# Fitting a minibinder to a YbaK domain

How does a small protein grip a surface where lysines, arginine and carboxylates lie among leucines and a phenylalanine? Charged groups and backbone amides need partners to replace the water they give up, while nonpolar groups need a close fit. This site on a YbaK/aminoacyl-tRNA synthetase-associated domain-containing protein poses both problems.

The target sequence is: MCHATKQEAYELLDLLAINYQEVNHPAITSVKNLSFTLPGPQVKNLLVKSKKGKQIYFVVLPDEKQADLKLLAEQLNEKRLSFVSEEQVKQLLRVPPGTVNPFALVNDLENEIQVVIDSSIDRNDTVGFHPNSNTSTIIFPFADFERLLAHVDHLPRYEVL

The starting minibinder, 63 residues long, is: MTLIEKPSPVPGVKEAFYDEEEKDVAVIFENGVHAYFDKTPEEFLAMDLEFVVNNLSLAQGRQ

Predicted starting complex, target first:
Amino acid sequence: MCHATKQEAYELLDLLAINYQEVNHPAITSVKNLSFTLPGPQVKNLLVKSKKGKQIYFVVLPDEKQADLKLLAEQLNEKRLSFVSEEQVKQLLRVPPGTVNPFALVNDLENEIQVVIDSSIDRNDTVGFHPNSNTSTIIFPFADFERLLAHVDHLPRYEVL
Amino acid sequence: MTLIEKPSPVPGVKEAFYDEEEKDVAVIFENGVHAYFDKTPEEFLAMDLEFVVNNLSLAQGRQ
């Protein structure tokens, strides 16, 4: 079982003085859980790795885009990407696979993960992420998400994805 | 090495196979999306593919 907690996410938000909205919901694990509505733009978070170069990417895409790893590899100038294993998600971020989120980047102590953000995401809007728990979503300004990434030493690359 | 029956028991999945050159499992969706999993054939067959597909929204292109 992973060790990252909601409390750790709240502490990070408080430390950075980020104002946020929290929405509680059932775990988002199937299409039937997609019937509830979250405020603002939604994103998906992919933890993928380069087969040859061993680089691990935390990729943030608009929720409406498809997670096509053949296309993403081309866009990141990689020969091949694969999803990291469930065990690697737990090892790197200390969360279950369905709960990949940027608050957990504090657990990447060796800075092995490169954050990549789709440049089509509106940086003047909000963004939503799980706070180490897949039964709620924290919604806050994108600019504060960038401050969070800087604080946890994971400055993002912006790419056309 | 083909890893799932045809027709696929998982909605939206066209085929899944172990890629001997890349040493991973390729899953190809009816909408043309490609997903790759760093798993052996045995590990892939043991996982709940439908759960993974839904969780990653890989088959969310409308039917």
């Amino acid at each position: 079982m992973c060790h990252a907690t909601k409390q750790e996410a709240y502490e990070l938000l408080d430390l950075l003085a980020i104002n946020y909205q929290e929405v509680n919901h059932p775990a988002i694990t199937s299409v039937k859980n997609l019937s509830f509505t979250l405020p603002g733009p939604q994103v998906k978070n992919l933890l993928v790795k380069s087969k040859k170069g061993k680089q691990i990417y935390f990729v943030v895409l608009p929720d409406e885009k498809q997670a096509d790893l053949k296309l993403l590899a081309e866009q990141l100038n990689e020969k091949r990407l694969s999803f990291v294993s469930e065990e690697q998600v737990k090892q790197l971020l200390r969360v279950p696979p369905g709960t990949v989120n940027p608050f957990a980047l504090v657990n990447d102590l060796e800075n092995e993960i490169q954050v990549v953000i789709d440049s089509s995401i509106d940086r003047n809007d909000t963004v939503g992420f799980h706070p180490n728990s897949n039964t709620s979503t924290i919604i806050f300004p994108f600019a504060d998400f960038e401050r969070l990434l800087a604080h946890v030493d994971h400055l993002p690359r912006y790419e056309v994805l | 090495m083909t890893l799932i029956e045809k027709p696929s028991p998982v909605p939206g999945v066209k085929e899944a196979f172990y890629d001997e050159e890349e040493k991973d499992v390729a899953v190809i969706f009816e909408n043309g999306v490609h997903a790759y999993f760093d798993k052996t054939p045995e590990e892939f067959l043991a996982m709940d593919l439908e759960f993974v597909v839904n969780n990653l929204s890989l088959a969310q292109g409308r039917q």

The binder's third strand forms backbone hydrogen bonds with target L69 and F83, and its second helix rests against target S30 and F83. Each candidate is made from the template, the best design so far. All structures and changes in binding here come from computation, not experiment.

## V33H and Y36W

On the third strand, binder V33 touches target Q66 and D68, while Y36 lies against target L69, K70, R80, L81 and S82. Is there room for histidine and tryptophan, respectively?

The candidate is a far poorer predicted binder. H33 keeps the valine's partners, but W36 loses target S82 and the backbone hydrogen bond to F83. The larger ring may disturb the strand pairing, though either mutation could contribute.

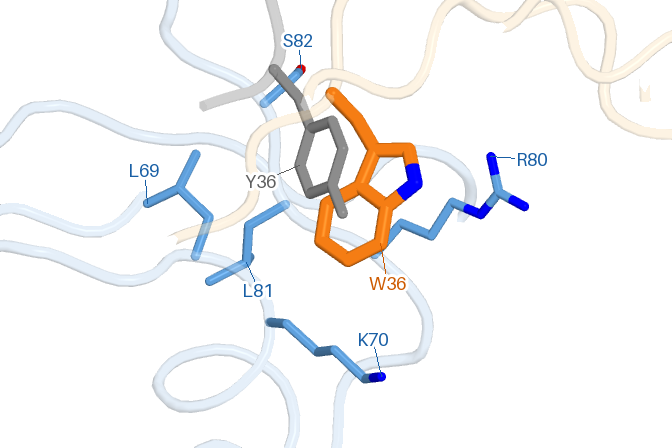
Y36W beside target L69, K70 and R80 to S82, with the old side chain gray, the new one orange and target residues blue. In every panel, a dashed line is a polar contact in that particular model; a bond that most other predictions lack is treated as absent in the text.

## N55H and L56Y

In the second helix, binder N55 grazes target I28, T29, P97 and G98, and L56 leans on target F83. What do histidine at 55 and tyrosine at 56 bring?

They bring a predicted gain, and this candidate becomes the template. The binder shifts, with H55 only brushing target T29 and P97 and Y56 still against F83. Aromatic packing may help, but the contacts offer no clear explanation.

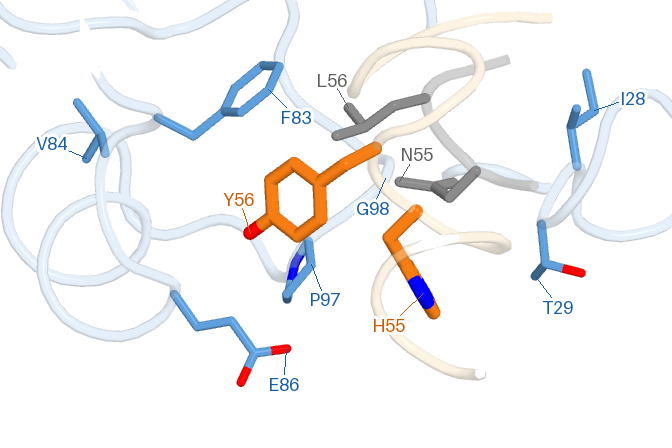
N55H and L56Y with target T29, F83, P97 and nearby residues.

## H34R and F51E

Binder H34, on the third strand, bonds through its backbone to target D68 and L69 and touches K70. In the second helix, F51 meets target E86. How do arginine at 34 and glutamate at 51 fare?

The result is a predicted loss. R34 preserves the backbone bonds but puts positive charge near target K70, and E51 has no lasting contact. Repulsion between like charges is plausible at both positions.

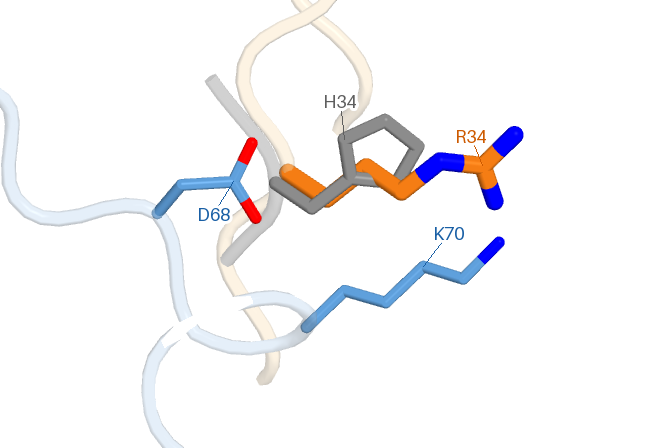
H34R beside target D68 and K70.

## H34R and N54R

Suppose binder H34, beside target D68 and K70, again becomes arginine. What happens if helix residue N54, which skims target T29 and S30, does too?

This is also a poorer predicted binder than the template. R34 forms a salt bridge with target D68, and R54 with target E86, but the binder moves and R34 remains near K70. Exposed salt bridges may repay too little to offset that repulsion.

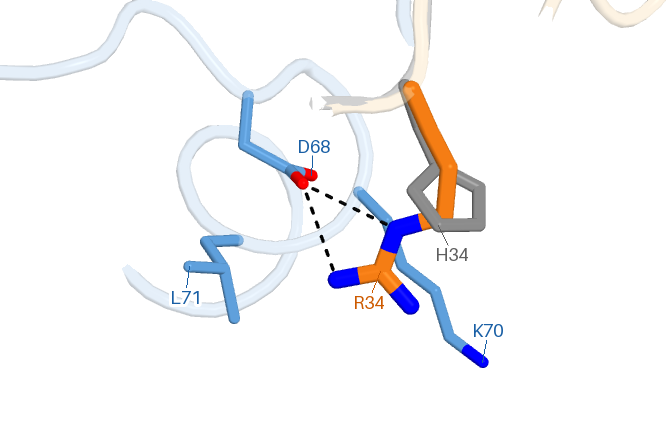
H34R with target D68, K70 and L71.

## N54R and R62F

Binder R62, in the terminal loop, forms a salt bridge with target D63. Can phenylalanine replace it while N54, at the fringe of target T29 and S30, becomes arginine?

The pair gives a predicted loss. R54 finds no steady partner, and F62 settles on target F83. The new nonpolar contact may be worth less than the ion pair it replaces.

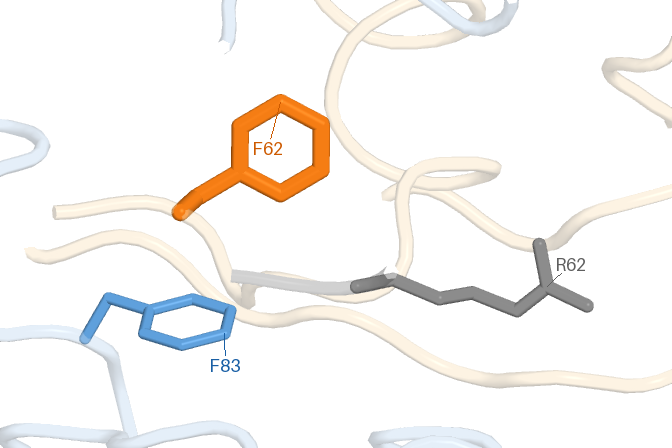
R62F near target F83, with the old binder laid onto the new pose.

## Y36M and G61Y

Binder Y36 spans target L69, K70 and R80 to S82, and in this template also hydrogen-bonds to R80. Loop residue G61 hardly reaches target N45. What follows from methionine at 36 and tyrosine at 61?

A poorer predicted binder results. M36 retains target L69, S82 and the backbone bond to F83 but gives up K70, R80 and L81, while Y61 holds nothing consistently. A flexible chain probably cannot cover the surface that the tyrosine ring does.

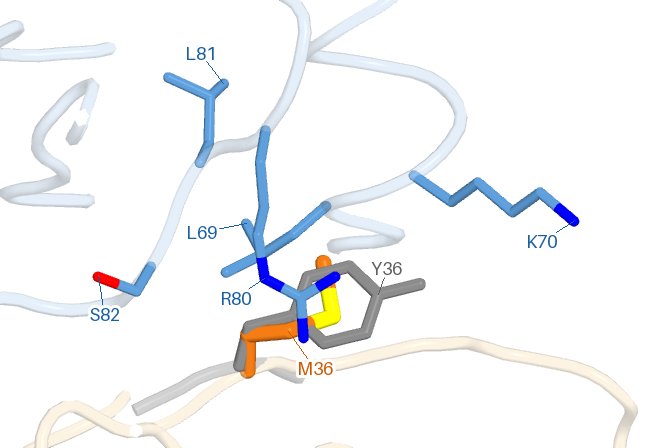
Y36M among target L69, K70, R80, L81 and S82.

## Y36A and G61A

What if the same binder residues, Y36 with its broad contact around target R80 and G61 near target N45, both become alanine?

The predicted loss is large. A36 keeps only target S82 and the backbone bond to F83, and A61 has no stable contact. Strand pairing alone seems insufficient, since tryptophan, methionine and alanine at 36 all shed contacts and all accompany predicted losses.

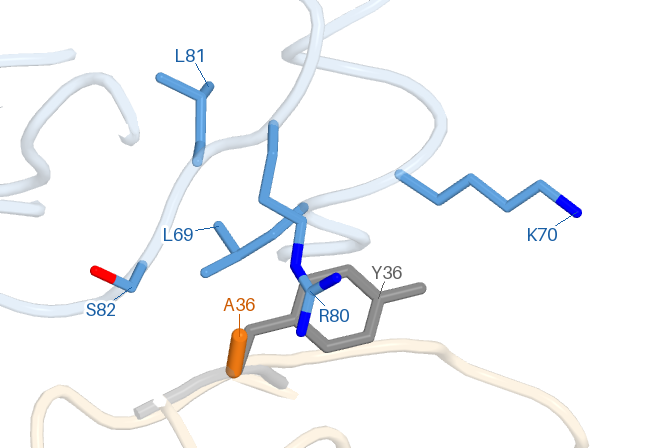
Y36A with target L69, K70 and R80 to S82.

## A35I and A59Q

Binder A35, on the third strand, sits against target F83, and helix residue A59 just reaches target K44. How does the site respond to isoleucine at 35 and glutamine at 59?

This candidate is a poorer predicted binder. I35 adds target A67, while Q59 only grazes K44 and D63. Binder D38 gains a backbone bond to target F83 but loses its salt bridge to K51, so the extra bulk may alter how the strand sits.

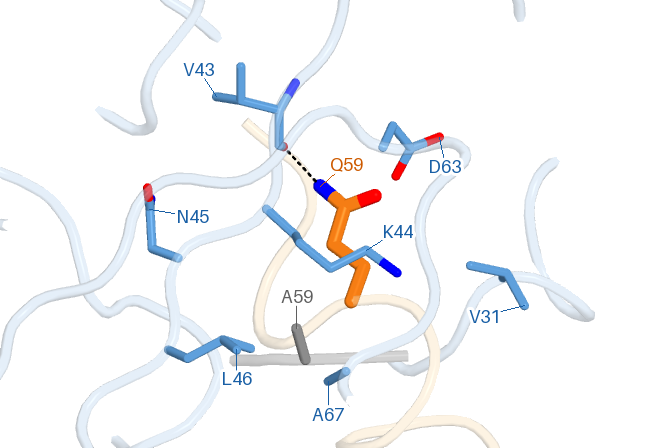
A59Q with target K44, D63 and their surroundings.

## N31R and Y56I

Binder loop residue N31 lightly touches target Q66, and Y56 rests on target F83. Where do arginine at 31 and isoleucine at 56 lead?

They lead to a predicted loss. R31 stays marginal, and I56 loses steady contact as the binder moves, bringing H55 onto target F83. Isoleucine branches close to the backbone and may suit this helical position less well than leucine or tyrosine.

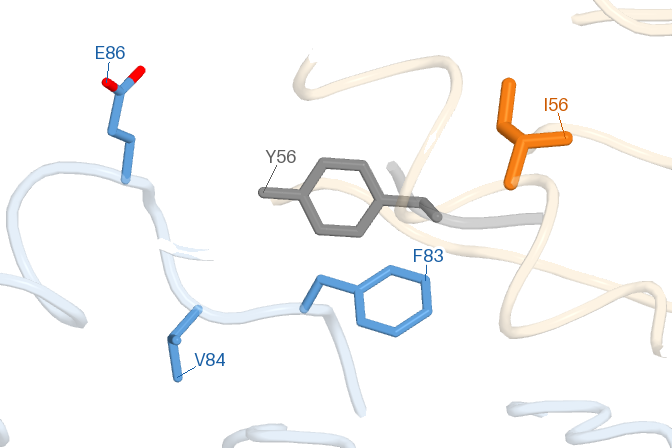
Y56I near target F83, V84 and E86.

## H34W and A59Y

Binder H34 engages target D68, L69 and K70, whereas A59 scarcely meets target K44. What is the effect of large aromatics, tryptophan and tyrosine, in their places?

The effect is a predicted loss. W34 keeps target L69 and K70 but drops the hydrogen bond to D68, and Y59 finds no regular partner. The bulky indole may unsettle the strand.

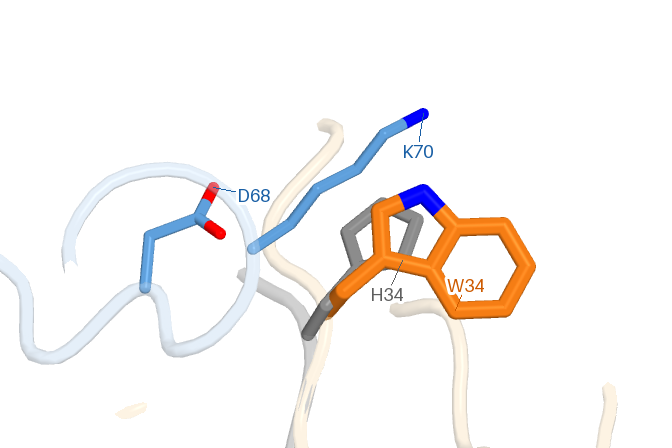
H34W beside target D68 and K70.

## H34F and R62Y

Now take phenylalanine in place of binder H34, which bonds to target D68 and L69. How does it combine with tyrosine in place of R62, the partner of target D63?

Together they make a much poorer predicted binder. F34 loses the bond to target D68, and Y62 trades the salt bridge for packing on target I28, L38 and Q42. Removing polar anchors at both places probably outweighs that packing.

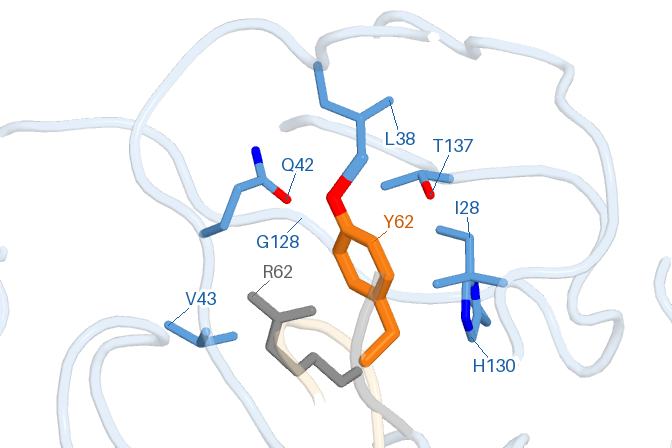
R62Y with target I28, L38, Q42 and neighboring residues.

## F51D and R62P

Binder F51 lies against target E86, and R62 pairs with target D63. What comes of aspartate at 51 and proline at 62?

A predicted loss follows. D51 disengages, P62 touches target Q42 instead of D63, and binder D38 loses its salt bridge to target K51. New contacts elsewhere apparently cannot compensate, and aspartate, like glutamate, may be repelled by target E86.

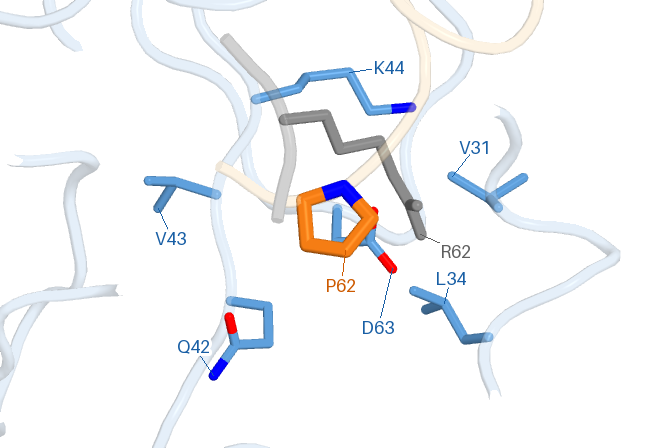
R62P near target Q42, K44 and D63.

## N31L and G61Q

Binder loop residues N31 and G61 make only glancing contact, with target Q66 and N45 respectively. Does it matter if they become leucine and glutamine?

It does: the candidate is a poorer predicted binder. L31 still skims target Q66, Q61 has no persistent contact, and the binder shifts. The contacts explain little, although glycine's backbone freedom may be useful at 61.

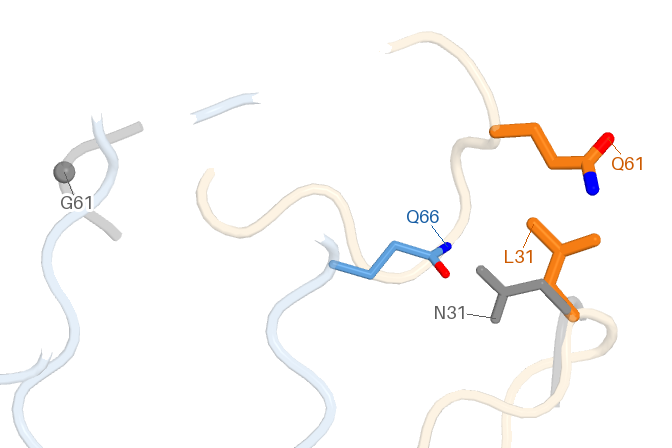
G61Q and N31L with target Q66, the old binder overlaid on the new pose.

## D19P and R62N

Binder D19, on the first strand, forms a salt bridge with target R80, as R62 does with target D63. How do proline at 19 and asparagine at 62 compare?

The exchange is a predicted loss. P19 merely brushes target R80, and N62 does the same to Q66. Binder E22 picks up a salt bridge to target R80, which seems too little to replace the lost pairs. Proline may also strain the strand.

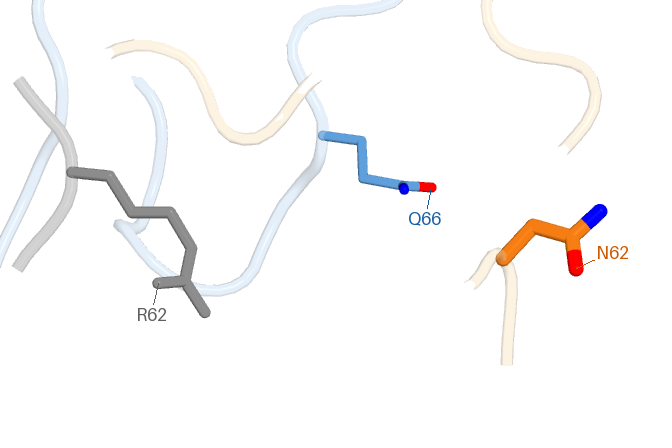
R62N near target Q66, with the old binder superimposed on the new pose.

## E50D and N54W

In the second helix, binder E50 has no steady partner, and N54 only skirts target T29 and S30. What changes with aspartate at 50 and tryptophan at 54?

This candidate is a better predicted binder and becomes the template. W54 lies across target T29, S30, V31 and G98. As the binder resettles, F51 gains target S85 and P97, and H55 takes over from Y56 on target F83. The broad indole, bridging target loops, is the likelier cause because D50 makes no lasting contact, but neither mutation is tested alone.

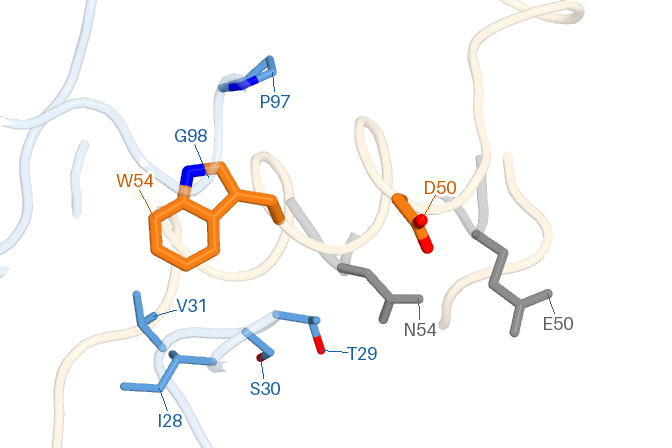
N54W and E50D with target I28 to V31, P97 and G98.

## N31Q and H55V

Binder H55 now touches target F83 and P97, while N31 remains at the edge of target Q66. What do valine at 55 and glutamine at 31 do?

Predicted binding is essentially unchanged, and the template stays. Q31 remains peripheral, and V55 keeps target F83 but not P97. Binder W54 leaves target T29 yet gains L46, V100 and a hydrogen bond to the P97 backbone, so the changes may balance.

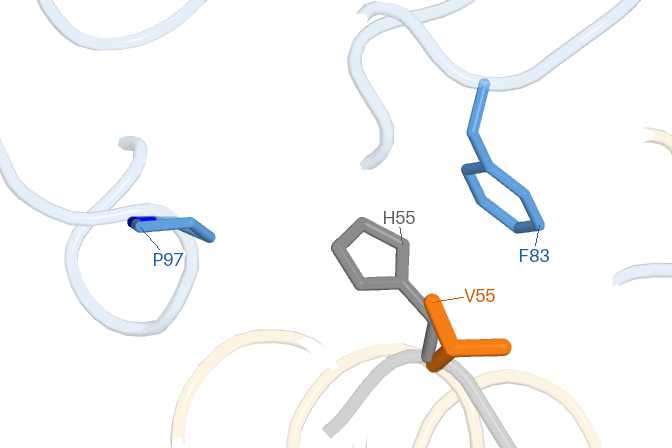
H55V beside target F83 and P97.

## W54E and H55N

Binder W54 covers target T29 to V31 and G98, next to H55 on target F83 and P97. Can glutamate at 54 and asparagine at 55 serve here?

They yield a poorer predicted binder. E54 only grazes target S30 to K32, and N55 target T29 and S30. Binder Y56 returns to target F83, and F51 leaves target S85 and P97. This reversal suggests that tryptophan helps seat the helix.

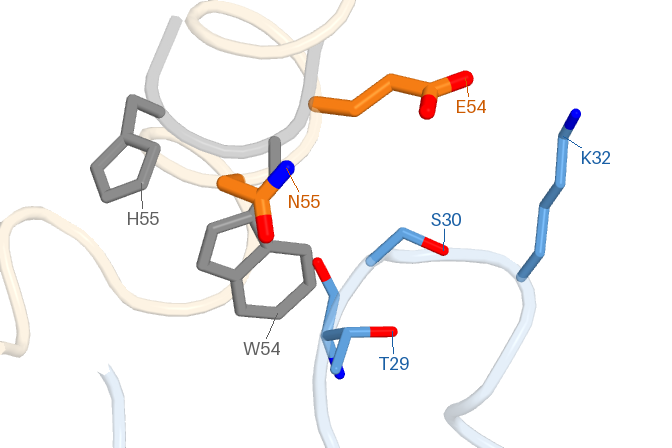
W54E and H55N with target T29, S30 and K32, the old binder laid onto the new pose.

## What the predictions favor

The best design carries E50D, N54W, N55H and L56Y. It is a far better predicted binder than the starting design, and its interface is modelled with confidence.

Its sequence is: MTLIEKPSPVPGVKEAFYDEEEKDVAVIFENGVHAYFDKTPEEFLAMDLDFVVWHYSLAQGRQ

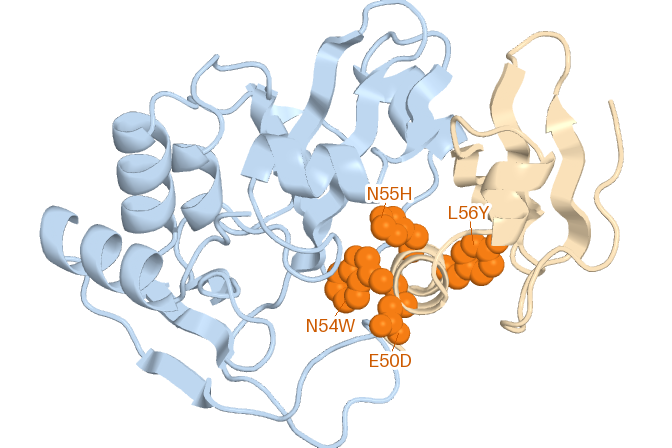
The whole final complex, with the target pale blue, the binder pale orange and side chains that differ from the start as orange spheres.

Because the mutations come in pairs, preferences at single positions are inferences. The predictions favor a binder strand that pairs with the backbone of target L69 and F83, carrying histidine at 34, a small residue at 35 and tyrosine at 36. Around it, binder D19 and D24 meet target R80, binder D38 meets target K49 and K51, and binder R62 meets target D63.

On the binder's helix, they favor a broad aromatic at 54 against the target's loops, with nonpolar F51 and L58 alongside. Position 55 appears to accept histidine or valine against target F83. They disfavor arginine or large aromatics at 34, acids at 51, and replacing binder Y36, G61 or R62. Extra bulk is most promising where it turns a glancing contact into close packing while leaving the backbone bonds and salt bridges intact.